Researcher: The binder covers a largely hydrophobic stretch of helices and the C-terminal loop of a DNA-binding helix-turn-helix protein from Anaerofustis stercorihominis.

The target sequence is: MDINLKNIGNRLKEIRKRERYTQENVAEFADISTSHYSHIENGTTKPSLNTLIRIVNVLNVSMDEVLDIELNKKSLYITLEEIDKIFRNCNMKQRNLLINNMIYLQNNKFPECIIEEIQNSRKPKWHNR

The starting minibinder, 63 residues forming two helices joined by a loop, is: SMAEVQMKFQKIMLKIMLHIEEAVEGAENGIIAYTREETKEFVSEVMAELNESFKEYEEEEAQ

Backbone model:
């Protein structure tokens, strides 16, 4: 698995700002230069494992939280894979019935009260952070 | 009635579409909307609703 340095850097920046640290704060507590930390955050320098561990400890987060963007793309594929099982469990007649209703929803307004009911009953929990 | 059965299918399809849209939004924003286990539970519930609705559809069609 190739890790995108730009995505990791952006993630570190988001976490740092959420915790209200400056780049200088993080660099000082992680025992690296501010320049080095800045390059890591911009995605221009690959941090060593030891350096990355020190940074995530300063930010008080786990390593998987820093890698979230790649995990979130994988999580989406897992979600789509599980949902696909619904359609694979259907015969041809059943699939056509579902497709026709999906087309109907795309072309027509569904009553707002029903949309709100469904949205309120099945809100995602928004994991992490 | 057949209209009521079609409405059940429309509600089920809307749930599926919303679940996907929320997972996409999570991926775009770096947040996990649903775990694998949460989606498995959702799929199980939807499949149960679909099986009941398919049975009702066949009953209405036979009338």
């Amino acid at each position: 698995m190739d890790i995108n340095l730009k995505n990791i850097g952006n993630r570190l920046k988001e976490i740092r700002k959420r915790e209200r640290y400056t780049q200088e704060n993080v660099a000082e507590f992680a025992d690296i230069s501010t320049s080095h930390y800045s390059h890591i955050e911009n995605g221009t320098t690959k941090p060593s494992l030891n350096t990355l561990i020190r940074i995530v400890n300063v930010l008080n987060v786990s390593m998987d939280e820093v890698l979230d963007i790649e995990l979130n793309k994988k999580s989406l594929y897992i979600t789509l894979e599980e949902i696909d099982k619904i359609f694979r469990n259907c015969n041809m007649k059943q699939r056509n019935l579902l497709i026709n209703n999906m087309i109907y929803l795309q072309n027509n307004k569904f009553p707002e009260c029903i949309i709100e009911e469904i949205q309120n009953s099945r809100k995602p929990k928004w994991h992490n952070r | 009635s057949m209209a009521e059965v079609q409405m059940k299918f429309q509600k089920i399809m809307l749930k599926i579409m919303l679940h996907i849209e929320e997972a996409v939004e999570g991926a775009e924003n770096g947040i996990i909307a649903y775990t694998r286990e949460e989606t498995k539970e959702f799929v199980s519930e939807v499949m149960a609703e679909l099986n009941e609705s398919f049975k009702e559809y066949e009953e209405e069609e036979a009338q």

Modeller: The structures are computed, so every effect on binding is a prediction rather than a measurement.

Researcher: Is a binder variant with p.Gln10Leu, p.Arg36Lys and p.Phe54Trp predicted to strengthen or weaken binding?

Modeller: Neither; predicted binding stays about the same, so the starting design stands. In the first helix, Leu10 gives up a hydrogen bond to target Asn101 but reaches target Leu105. In the second, Lys36 loses the salt bridge to target Glu82, and Trp54 trades target Cys90 and Leu98 for Lys93. Gains and losses may cancel.

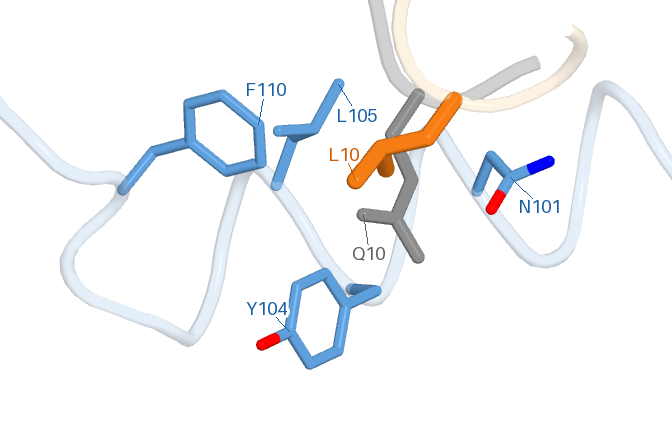
The p.Gln10Leu replacement beside target Asn101, Tyr104, Leu105 and Phe110, with the old side chain gray, the new one orange and target residues blue. Here and below, any dashes link polar atoms that lie close in one sampled model; a bond that most other predictions lack is treated as absent in the text.

Researcher: What's the binding verdict on p.Ala23Ser, p.Ala33Gly and p.Phe42Lys?

Modeller: Unfavorable: much weaker predicted binding. Ser23 adds a hydrogen bond to target Thr79, but Gly33 in the binder's loop only grazes target Trp126, and Lys42 nearly loses target Arg122. A floppier loop and a positive charge beside arginine could both hurt.

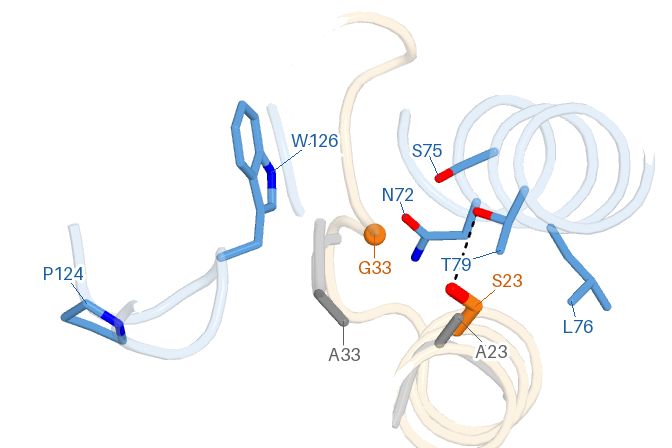
The p.Ala33Gly and p.Ala23Ser replacements, with target residues including Thr79 and Trp126.

Researcher: Would you expect p.Lys11Ala with p.Arg36Ile to destabilise the complex?

Modeller: No, its stability likely stays the same. Lys11 lies against target Phe110, Ile114 and Ile118, whereas alanine just brushes Ile118. Ile36 keeps target Ile78 but cannot pair with Glu82. Both the lysine's packing and that salt bridge seem dispensable.

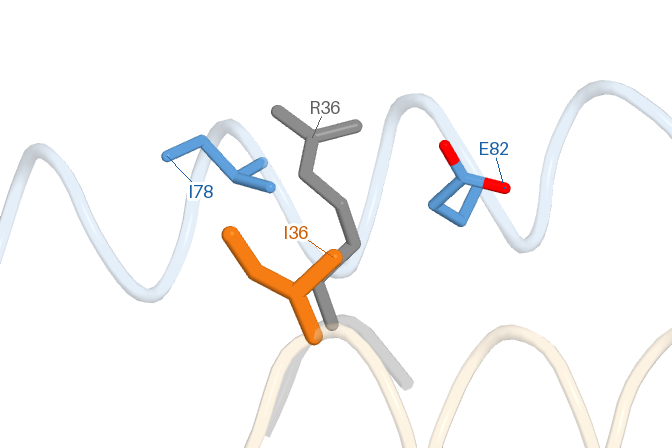
The p.Arg36Ile replacement beside target Ile78 and Glu82.

Researcher: Are p.Phe9Asp, p.Lys15Leu and p.Thr39Ile predicted to strengthen or weaken binding?

Modeller: Predicted to weaken it greatly, with no reliable placement of the binder. In the starting design, Phe9 meets target Leu97, Leu98 and Asn101, Lys15 meets target Ile118 and Arg122, and Thr39 meets target Thr79 and Glu82. Burying aspartate against leucines is a plausible cause, though it isn't isolated.

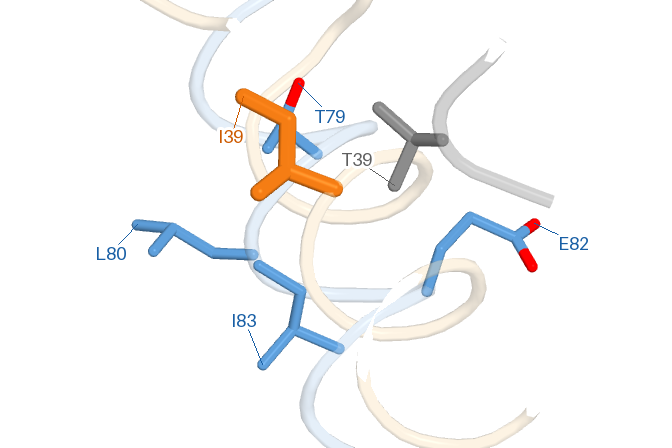
The p.Thr39Ile replacement laid onto the earlier design's pose, near target Thr79, Leu80, Glu82 and Ile83.

Researcher: What's the verdict on p.Glu38Pro with p.Tyr57Gln?

Modeller: Unfavorable: far weaker predicted binding, and no trustworthy bound arrangement. The variant removes Glu38, which forms a salt bridge with target Lys125 and a hydrogen bond with His127, and Tyr57, which covers target Leu97. Proline may also distort the binder's second helix.

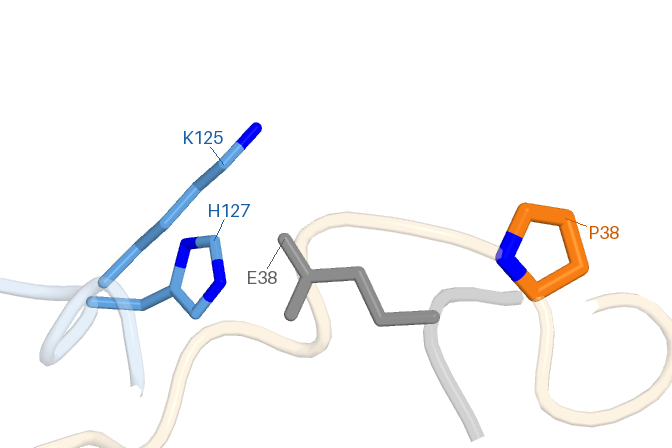
The p.Glu38Pro replacement laid onto the earlier design's pose, near target Lys125 and His127.

Researcher: Would p.Leu14Ile with p.Ala23Val destabilise the complex?

Modeller: No, stability is likely unchanged. Ile14 exchanges target Ile115 for Leu105 while keeping Phe110 and Ile118, and Val23 touches target Leu76 as well as Thr79. These conservative replacements appear to rearrange hydrophobic packing without improving it.

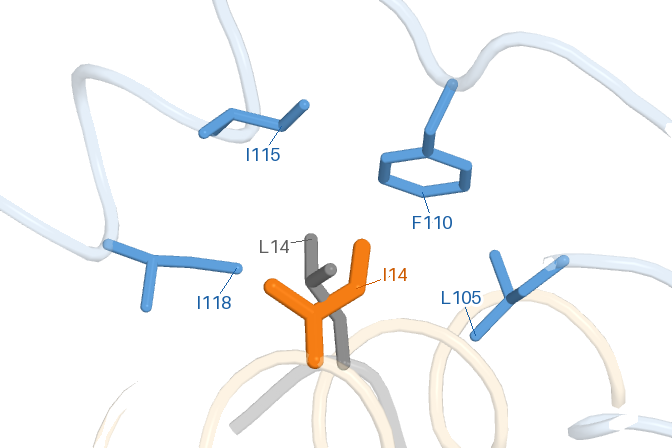
The p.Leu14Ile replacement among target Leu105, Phe110, Ile115 and Ile118.

Researcher: Should p.His19Phe, p.Glu22Gly and p.Arg36Lys strengthen or weaken binding?

Modeller: Neither; computed binding is about level. Phe19 keeps target Ile83 and adds Thr79 and Arg122, but Gly22 lets go of target Pro124, and Lys36 again lacks the salt bridge. The starting sequence remains the best design so far.

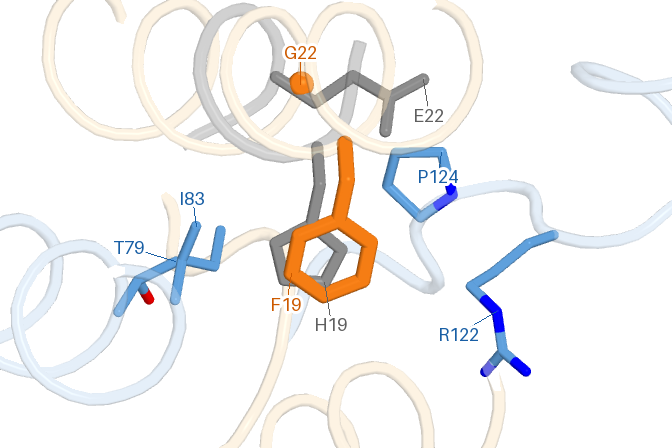
The p.His19Phe and p.Glu22Gly replacements near target Thr79, Ile83, Arg122 and Pro124.

Researcher: What's the binding verdict on p.Ala27Phe with p.Met47Leu?

Modeller: Indifferent: no real change is predicted. Phe27 extends from target Leu76 to Asn72 and Lys73, while binder Val24 loses its contact with that leucine. Leu47 meets target Ile86 and Asn89, as methionine does. A ring may gain little from such polar neighbours.

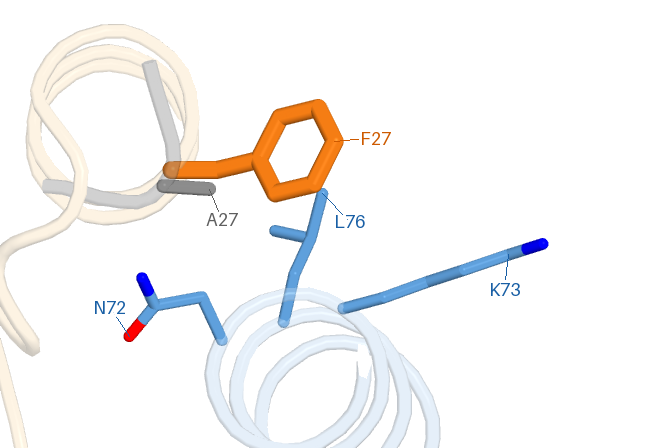
The p.Ala27Phe replacement beside target Asn72, Lys73 and Leu76.

Researcher: Would you expect p.Met7Phe with p.Leu18Phe to destabilise the complex?

Modeller: No, the complex is likely stabilised, and this becomes the best design so far. Both sit in the first helix. Phe7 keeps methionine's contact with target Phe110, now between aromatic rings, and Phe18 adds target Ile115 to Ile118 and Gln119. Broad, rigid side chains may cover this hydrophobic patch better, though neither earns the credit alone.

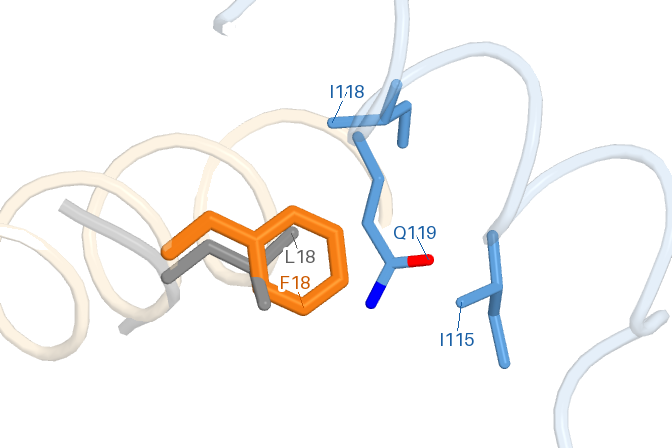
The p.Leu18Phe replacement beside target Ile115, Ile118 and Gln119.

Researcher: On that background, do p.Gln10Asn, p.Lys40Met and p.Glu61Asp strengthen or weaken predicted binding?

Modeller: They are predicted to weaken it and are dropped. Asn10 retains the hydrogen bond to target Asn101 but misses Leu105, which glutamine now reaches. Asp61 loses the salt bridge to target Lys93, while Met40 still touches target Glu82. Shortening two side chains probably costs useful reach.

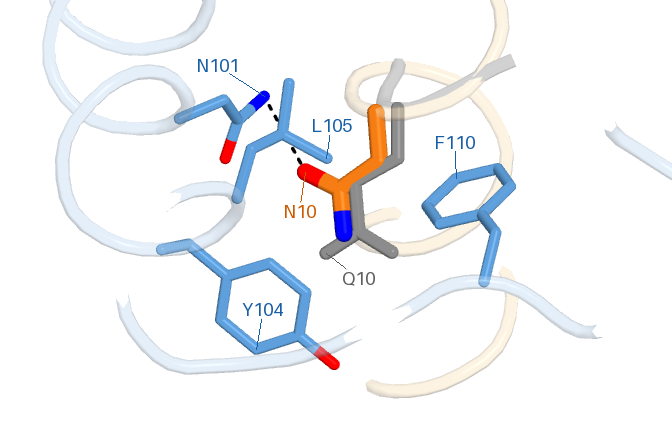
The p.Gln10Asn replacement near target Asn101, Tyr104, Leu105 and Phe110.

Researcher: What's the verdict on p.Glu22Gly, p.Ile31Lys and p.Tyr34Trp?

Modeller: Favorable: stronger predicted binding, so all three carry forward. In the binder's loop, Trp34 gives up tyrosine's hydrogen bond to the backbone of target Arg122 but spreads across Arg122, Lys123 and Pro124. Lys31 rests on target Trp126, as isoleucine does, and Gly22 makes little contact. The larger ring is a plausible contributor, since Gly22 also appears in a neutral variant.

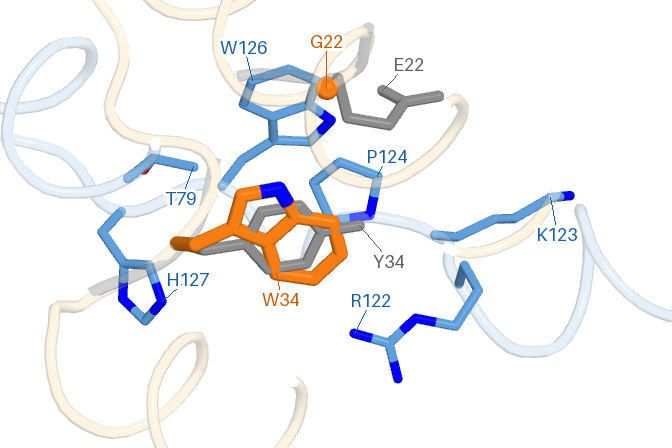
The p.Tyr34Trp and p.Glu22Gly replacements, with target residues including Arg122, Lys123, Pro124 and Trp126.

Researcher: Would p.Phe7His with p.Lys11Pro destabilise that complex?

Modeller: Yes, it is likely destabilised. Phe7 lies on target Phe110 and Pro111, whereas histidine only skims Phe110. Pro11 loses target Ile114 and Ile118. Because alanine is tolerated at binder position 11, I suspect the lost phenyl ring or proline's disruption of the helix more than the missing lysine.

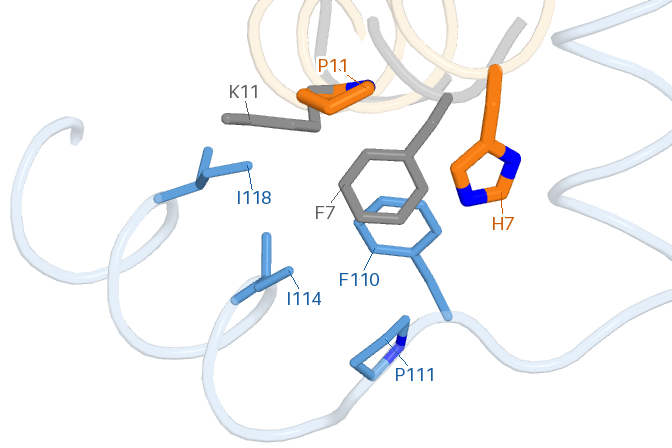
The p.Lys11Pro and p.Phe7His replacements near target Phe110, Pro111, Ile114 and Ile118.

Researcher: Is p.Phe18Lys with p.Ala27Ser predicted to strengthen or weaken binding?

Modeller: Predicted to weaken it. Lys18 keeps target Gln119 but abandons Ile115 and Ile118, whereas Ser27 retains alanine's contacts with target Asn72 and Leu76. That suggests a charged side chain is a poor substitute for a ring against the isoleucines.

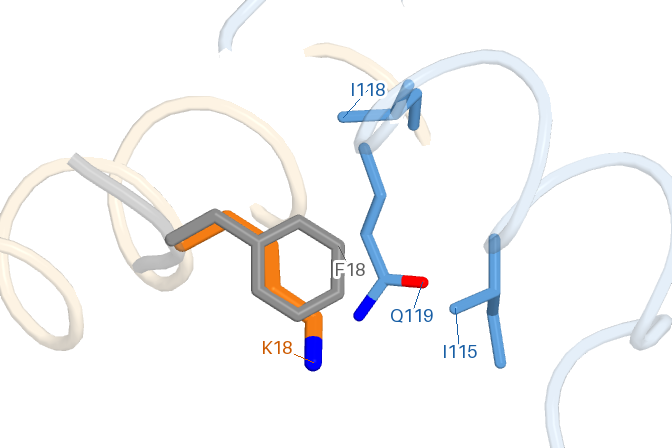
The p.Phe18Lys replacement beside target Ile115, Ile118 and Gln119.

Researcher: What's the binding verdict on p.Phe7Ala with p.Arg36Tyr?

Modeller: Unfavorable: weaker modelled binding. Ala7 falls short of target Phe110 and Pro111. Tyr36 stays against target Ile78 and Glu82 without the salt bridge. Other variants lose that bridge at no evident cost, so removing Phe7 is the likelier cause.

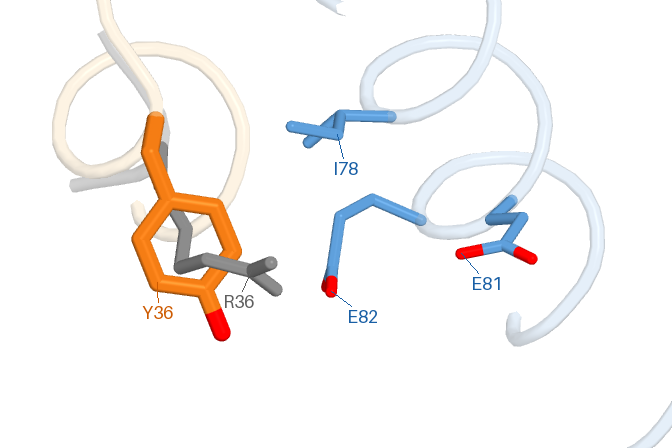
The p.Arg36Tyr replacement beside target Ile78, Glu81 and Glu82.

Researcher: Would you expect p.Gln10Arg, p.Met17Lys and p.Phe42Leu to destabilise the complex?

Modeller: No, it is likely stabilised, and all three join the best design so far. Like glutamine, Arg10 hydrogen-bonds to target Asn101 and lies along Tyr104, Leu105 and Phe110. Leu42 keeps target Ile83 and Arg122, and Lys17 loses methionine's faint touch on target Leu105. These nearly unchanged contacts don't explain the gain.

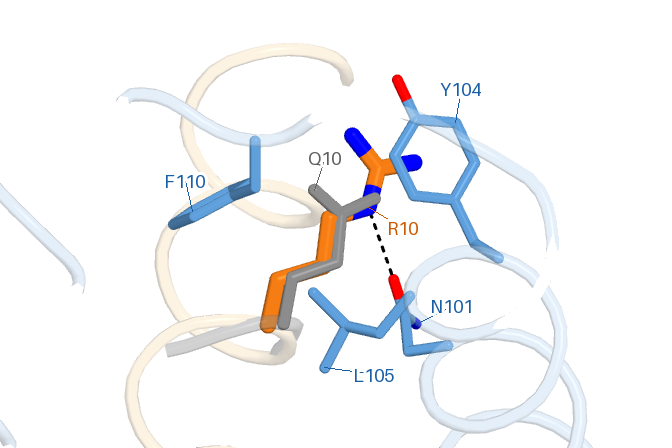
The p.Gln10Arg replacement near target Asn101, Tyr104, Leu105 and Phe110.

Researcher: Should p.Phe18Asn, p.Ile32Ser and p.Phe54Pro strengthen or weaken binding?

Modeller: They are predicted to weaken it severely, leaving no dependable model of the complex. Three hydrophobic side chains go together: Phe18 from target Ile115 and Ile118, Ile32 from target Leu71, Ser75, His127 and Arg129, and Phe54 from target Cys90, Gln94, Leu97 and Leu98. Proline may also break the second helix, but the effects can't be separated.

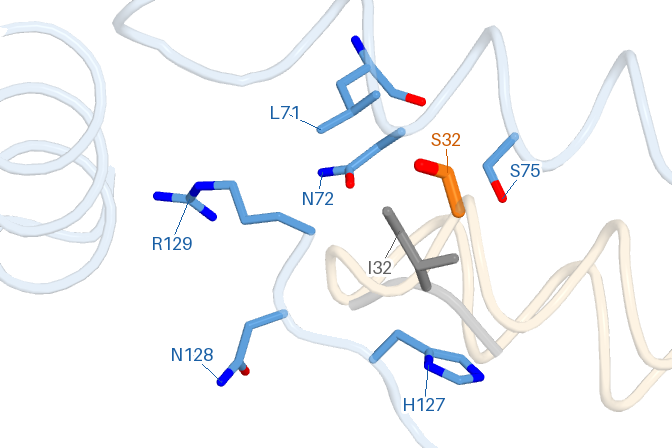
The p.Ile32Ser replacement laid onto the earlier design's pose, with target residues including Leu71, Ser75, His127 and Arg129.

Researcher: Which design is best overall?

Modeller: The one carrying p.Met7Phe, p.Gln10Arg, p.Met17Lys, p.Leu18Phe, p.Glu22Gly, p.Ile31Lys, p.Tyr34Trp and p.Phe42Leu. It is predicted to bind far better than the start, with a confidently modelled interface.

Its sequence is: SMAEVQFKFRKIMLKIKFHIEGAVEGAENGKIAWTREETKELVSEVMAELNESFKEYEEEEAQ

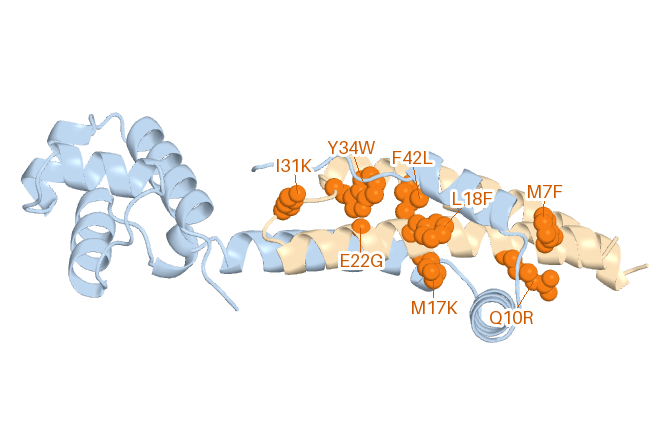
The whole final complex, with the target pale blue, the binder pale orange and side chains that differ from the start as orange spheres.

Researcher: So what does this target want from a binder?

Modeller: The predictions favor a hydrophobic first helix, with phenylalanines at binder positions 7 and 18 covering the target patch from Phe110 to Ile118. Position 10 suits a long side chain, such as arginine, that reaches target Leu105 while hydrogen-bonding to Asn101. Binder Phe9 and an aromatic residue at 54 cover the area around target Leu97, and a hydrophobic residue at 42 meets target Ile83. Along the target's C-terminal loop, the favored design has binder Ile32 pairing backbones with target His127, a broad ring at 34, and Glu38 supplying a hydrogen bond.

Binder position 36 seems not to need its salt bridge, and extra bulk at 19, 23 or 27 brings no evident gain. Since the replacements come in groups, each preference is an inference, but the predictions argue against prolines in the helices, small or polar residues at 7 and 18, a shorter side chain at 10, aspartate at 9, glycine at 33 and lysine at 42.